# Nanobody swaps against a PqqD family protein

The target was a PqqD family protein from an uncultured Eubacterium species.

Target sequence: MKQTDGYLLRKVAEDYVLVPYGKRTEEVSQLITLSETAAFIYQCAGVADSLDDLVQMVCREYAADAAVVREDVCNVLTVLKTQGVLS

Starting nanobody, numbered sequentially along the chain: QVQLQESGGGLVQAGGSLRLTCALSERTSSIQIMGWFRQPPGKEREFVASLRLENGRTHYTDSVKGRFTISRDNAENTLYLQMNSLKTEDTAVYYCAAIDLEYYSISDFKIYWGQGTQVTVSS

Here is the predicted structure of the unmutated complex.
């Protein structure tokens, strides 16, 4: 998985925001708001070697059951990909 | 209650074309994105294309760029996937999805899935 170039992740108040920069601002004028969990998944997706690796990173962070985490991770990845911020 | 029904799948030779249709049973104002996913044999479901309903902005996975076009009619209840120059690796069950979320927000969402339509591309 790969994060789309031209976004910076910033914490703003209680949420996280993907902020377009550089040439990305020519295509995107809106900020994308992420929950803390969605932001963590987004960050891990940039460095994970596989979906299984990503699920393990999330399991370690939240001390949660792998089956539940996998479903939540897949749903978040689905939404991130449809927004064009992950490929 | 939101329901999605795909149609238009079938058997086609490599190099051929198919047009998939997804009928949305009812529109809610909170559905912001629609898209197509596919599940190749023995593999995980993967993203194909998406369309943001408000402004028509599209995104495509790299392997289908230039060959597939996502679109919808003006009535906003039907989504299409025009698939040209089909390859054997495009063989999959194709799923329509509707995503209920705040505009550009990934904090609270729901994903509605269709039942799938089989696309088989033969050499």

All structures and outcomes here were computed predictions, not measurements.

## CDR3 and its neighbours

The first mutant put methionine in place of Leu101, tyrosine in place of Ile106 and leucine in place of Ile111, leaving the binder's predicted hold far looser. Ile106 had rested against target Ile32, Leu34, Val79 and Leu80, and Ile111 against target Asn75, Thr78 and Val79, while Leu101 made only glancing contact. The mutant could not be placed reliably on the target. Tyrosine may have been too bulky, but no swap could be singled out.

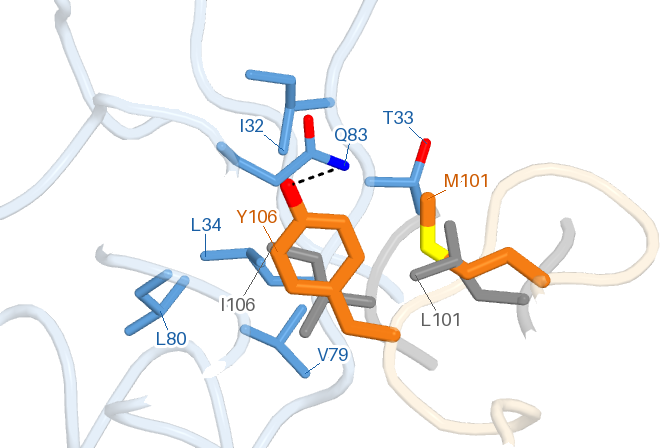
Tyrosine in place of Ile106 and methionine in place of Leu101 near target Leu34 and Val79, with old side chains gray, new ones orange and target residues blue. In every panel, a dashed line is a polar contact in that particular model; the discussion ignores those that don't recur across predictions.

Phenylalanine in place of Ser105 was predicted to be detrimental to binding. The ring lay against target Thr33, which serine had only grazed, but binder Tyr104 lost target Ile32, possibly a poor trade.

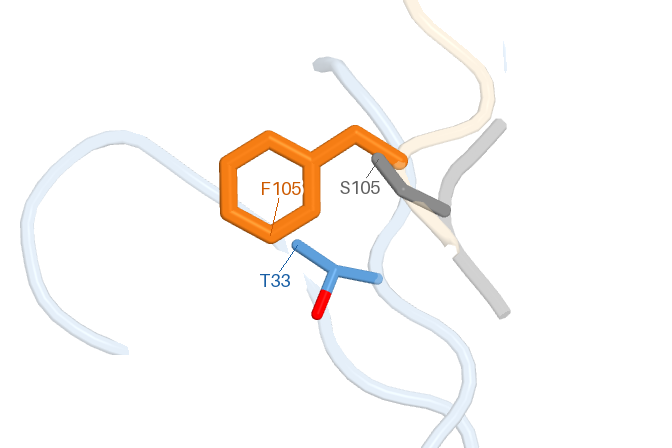
Phenylalanine in place of Ser105, beside target Thr33.

Together, leucine in place of Ile33, lysine in place of Arg57 and tryptophan in place of Phe109 weakened the modelled interaction. Leu33 added target Thr82, and Lys57 kept arginine's contacts. Trp109 retained target Val76 but lost Asn75 and Val79, suggesting that the larger ring fitted the helix poorly. Binder Phe37 and Tyr104 also lost some packing.

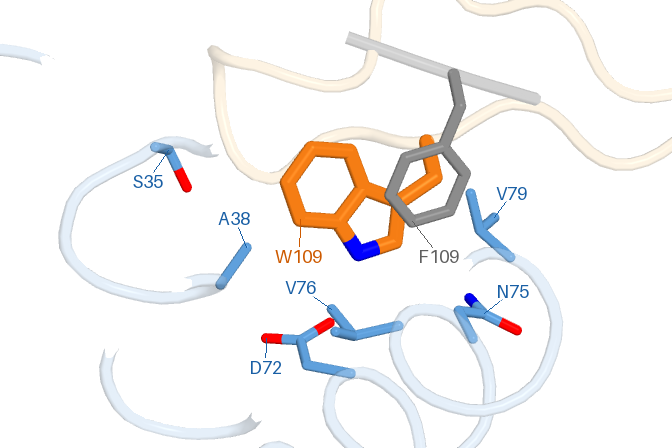
Tryptophan in place of Phe109, near target Asn75, Val76 and Val79.

For leucine in place of Arg52, aspartate in place of Glu54 and valine in place of Ile106, the prediction in a word was better. Val106 kept the backbone hydrogen bond to target Thr33 and the packing against Leu34 and Val79, exchanging target Ile32 and Leu80 for Ala38. Leu52 gave up arginine's hydrogen bond to target Gln83, and Asp54 just reached target Ser29 and Gln30. These mixed changes did not explain the gain. All three swaps entered the parent sequence.

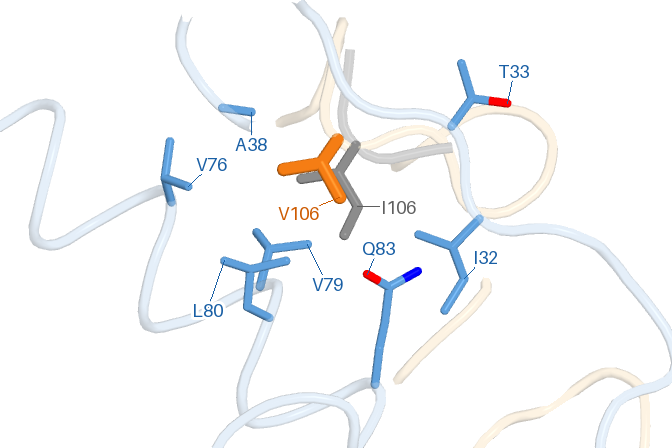
Valine in place of Ile106, near target Thr33, Ala38 and Val79.

Glycine in place of Tyr103 left the predicted hold tighter than that of the parent sequence, and was kept. Neither residue did more than brush the target loop. However, binder Tyr104 regained target Ile32 and binder Ser105 formed a hydrogen bond to target Thr33, while binder Ser107 lost its bond to target Ser35. Glycine's flexibility may have let its neighbours settle.

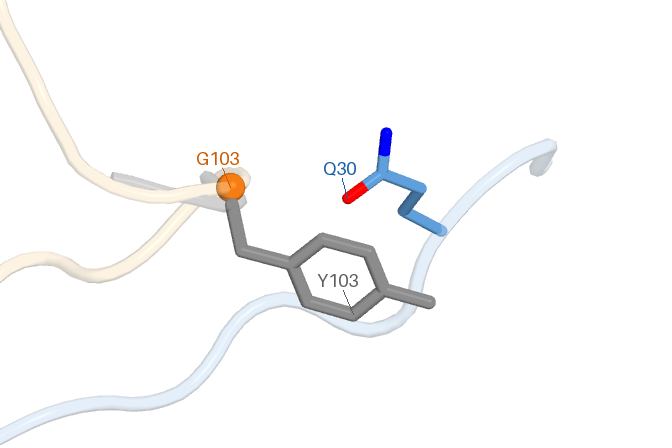
Glycine in place of Tyr103, near target Gln30.

## CDR1

Aspartate in place of the binder's Ser29 was predicted to be neutral for binding. Neither residue touched the target consistently, so the new charge presumably had no partner. The parent sequence stayed unchanged.

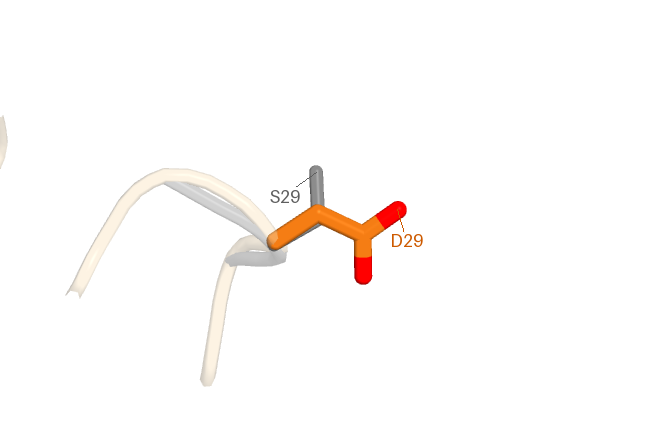
Aspartate in place of binder Ser29, with no target residue close enough to draw.

Leucine in place of Met34 left the modelled interaction essentially alone. This binder position made no lasting contact before or after. Neighbouring Ile33 picked up target Thr82, but the swap was not carried forward.

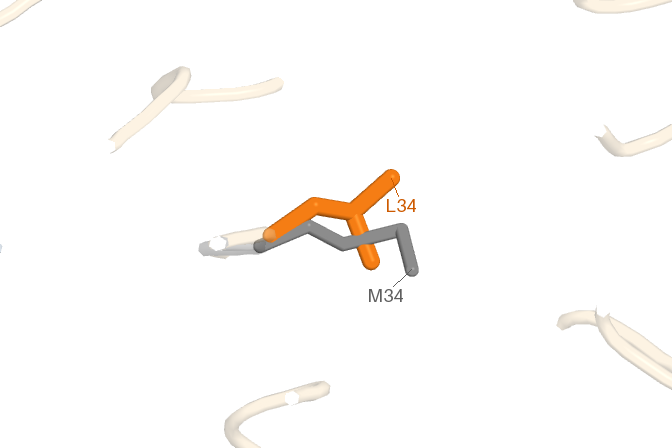
Leucine in place of Met34, with no target residue close enough to draw.

## The surface around target Val79

Methionine in place of Leu101, now on its own, was in a word better, as modelled. Leucine had skimmed target Val79 and Gln83, whereas methionine packed against Val79, probably because its longer, flexible chain could reach. It joined the parent sequence. The result suggested that the first mutant had suffered from its other swaps, although the background had since changed.

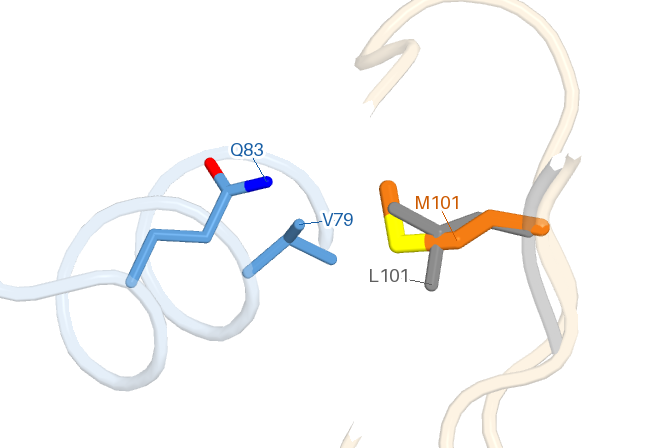
Methionine in place of Leu101, near target Val79 and Gln83.

Glutamine in place of Val106 loosened the predicted hold. In the parent sequence, valine now paired its backbone with target Thr33 and Ser35 and nestled among target Leu34, Ala38, Val79 and Leu80. Glutamine gained a hydrogen bond to target Gln83 but lost the Ser35 bond and the Ala38 contact. A polar amide seemed ill suited to this hydrophobic pocket.

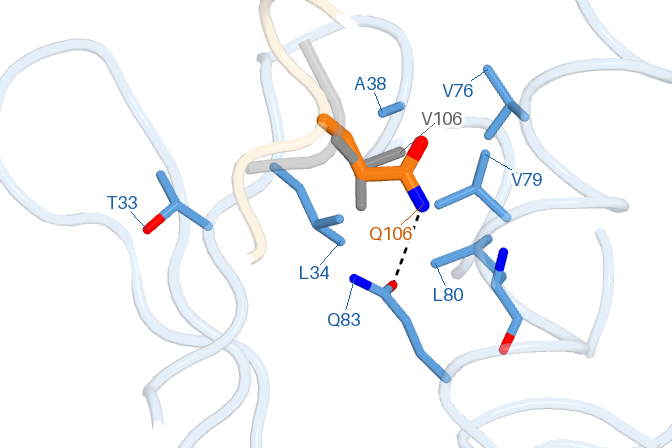
Glutamine in place of Val106, near target Leu34, Ala38 and Gln83.

Tyrosine in place of Ile33, lysine in place of Tyr104 and leucine in place of Ile111 were predicted to be highly detrimental together. Tyr104 had lain against target Gln30 and Ile32, with its backbone bonded to target Thr33 and Gln83; lysine merely grazed Thr33. Tyr33 lost target Thr82, Leu111 lost target Asn75 and Val79, and binder Phe37, His59 and Met101 also shed contacts. The damage could not be assigned to one swap.

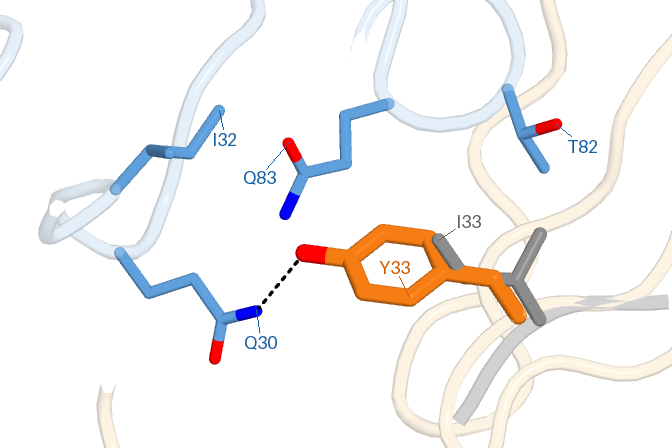
Tyrosine in place of Ile33, near target Thr82 and Gln83.

## CDR2 and CDR3 along the target's loop and helices

Tyrosine in place of Leu52, threonine in place of Asp54 and leucine in place of Phe109 greatly weakened the computed interaction. In the parent sequence, Asp54 hydrogen-bonded to target Ser29 and Gln30, Phe109 covered target Asn75, Val76 and Val79, and Leu52 hardly met the target. No dependable bound arrangement emerged, so the cause remained open.

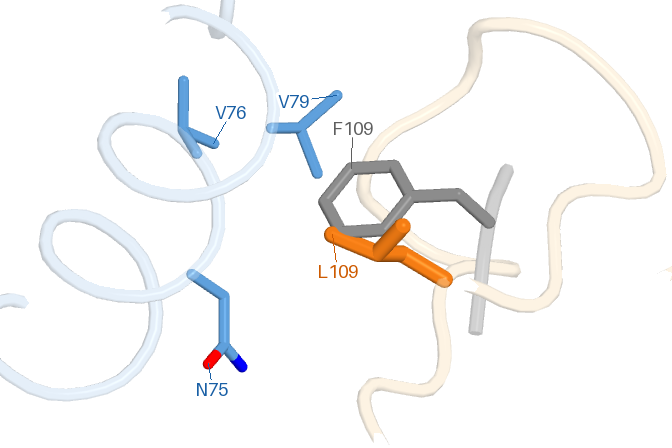
Leucine in place of Phe109, near target Asn75, Val76 and Val79.

For tyrosine in place of Asn55, serine in place of Gly103 and leucine in place of Val106, the one-word prediction was worse. Tyr55 traded a hydrogen bond to target Ser29 for packing against Gln30, and binder Arg57 let go of target Glu27. Ser103 had no consistent contact. Leu106 kept valine's packing partners but lost the backbone bond to target Ser35, so lost hydrogen bonds in either loop may have mattered.

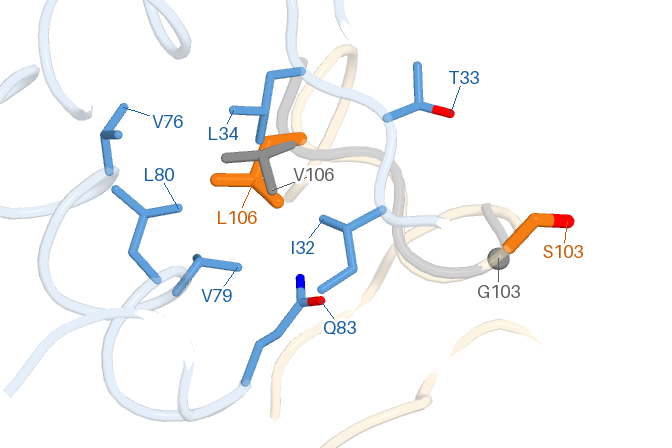
Leucine in place of Val106 and serine in place of Gly103, with target Thr33, Leu34 and Val79.

Histidine in place of Arg57 left the predicted hold about as it was, and was not kept. Arginine had bonded to the backbone of target Glu26 and Glu27, while histidine scarcely reached Glu27. Those bonds apparently contributed little.

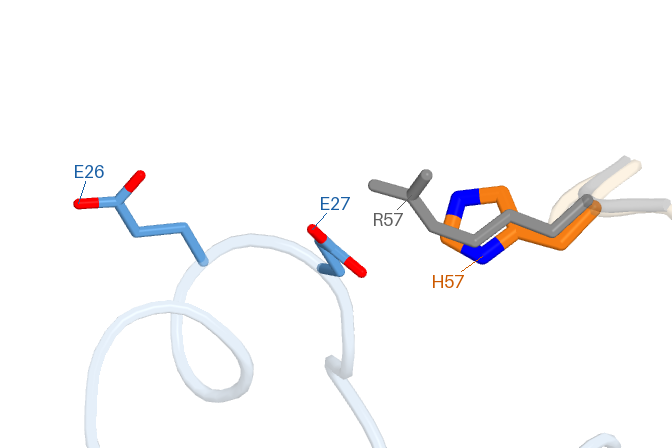
Histidine in place of Arg57, near target Glu26 and Glu27.

Methionine in place of Phe109 was predicted to be severely detrimental to binding. It touched the same target residues, Asn75, Val76 and Val79, so its own contacts did not explain the drop. Nearby, binder Val106 exchanged target Ala38 for Val76, and binder Ser107 lost target Ser35. The rigid ring may have both covered the helix and braced CDR3.

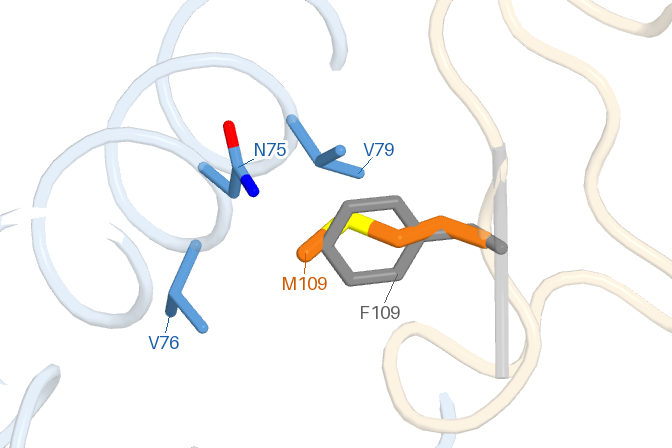
Methionine in place of Phe109, near target Asn75, Val76 and Val79.

Asparagine in place of Val106 weakened the modelled interaction. Like glutamine, it bonded to target Gln83 while losing target Ala38 and the Ser35 backbone bond, and it also lost target Leu80. Again, a new polar contact seemed not to repay the lost fit.

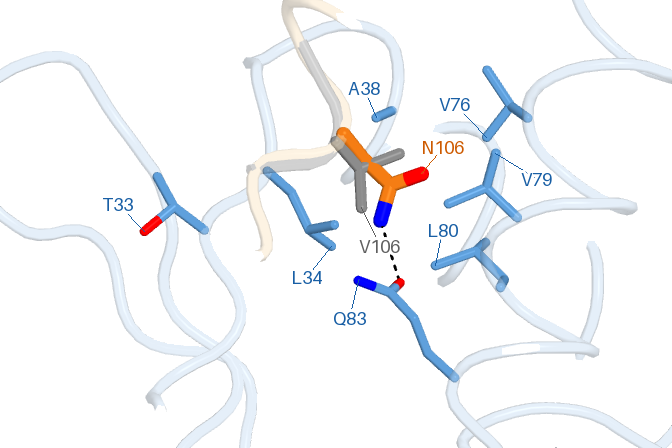
Asparagine in place of Val106, near target Ala38, Leu80 and Gln83.

Asparagine in place of Asp54, glutamine in place of Asn55 and glutamine in place of Ser105 gave a prediction best summed up as neutral. Gln55 kept a hydrogen bond to target Ser29, but Asn54 lost those to target Ser29 and Gln30, and Gln105 lost the one to target Thr33. These bonds appeared dispensable, and the parent sequence stood.

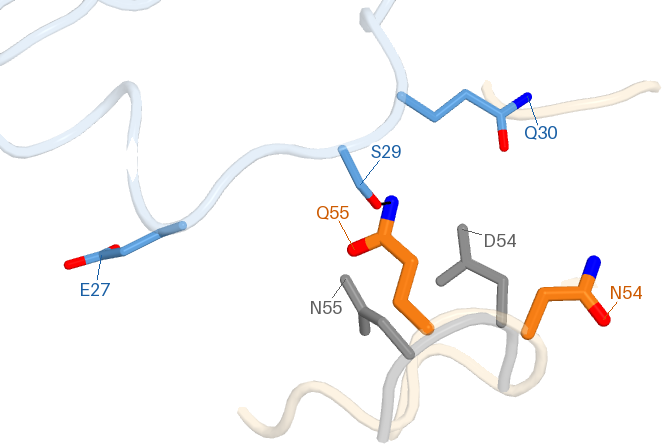
Glutamine in place of Asn55 and asparagine in place of Asp54, near target Ser29 and Gln30.

## The whole interface

The best design carried Leu52, Asp54, Met101, Gly103 and Val106. It was predicted to bind far better than the starting nanobody, with a confidently modelled interface.

Final sequence: QVQLQESGGGLVQAGGSLRLTCALSERTSSIQIMGWFRQPPGKEREFVASLLLDNGRTHYTDSVKGRFTISRDNAENTLYLQMNSLKTEDTAVYYCAAIDMEGYSVSDFKIYWGQGTQVTVSS

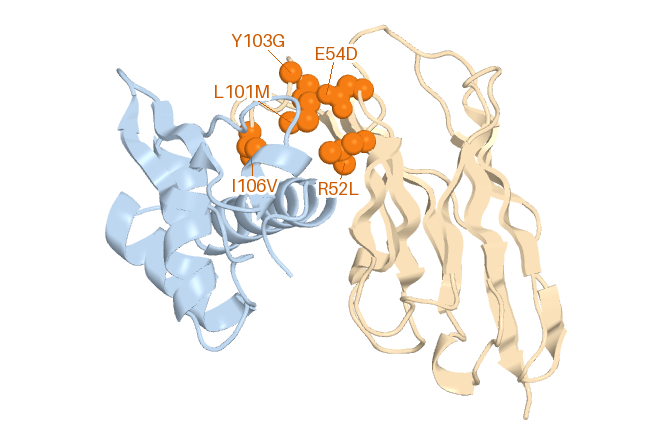
The final complex, with the target pale blue, the binder pale orange and side chains that differ from the start as orange spheres.

The predictions favored a CDR3 that paired its backbone with target Thr33 and Ser35 and covered the hydrophobic surface around target Val79. On the binder, that meant a compact nonpolar residue such as valine at 106, phenylalanine at 109, a flexible methionine at 101 and glycine at 103. Binder Ile33, Tyr104 and Ile111 supplied further packing, though none was swapped alone, and the unvaried framework residues Phe37, Phe47 and Trp113 lay along the target helix.

The predictions disfavored amides at binder position 106, methionine at 109 and phenylalanine at 105. Tyrosine or leucine at 106, tryptophan or leucine at 109, and leucine at 111 appeared only in combined mutants, all predicted to bind worse. Hydrogen bonds from binder side chains 54, 57 and 105 seemed to matter less than close nonpolar fit and backbone pairing.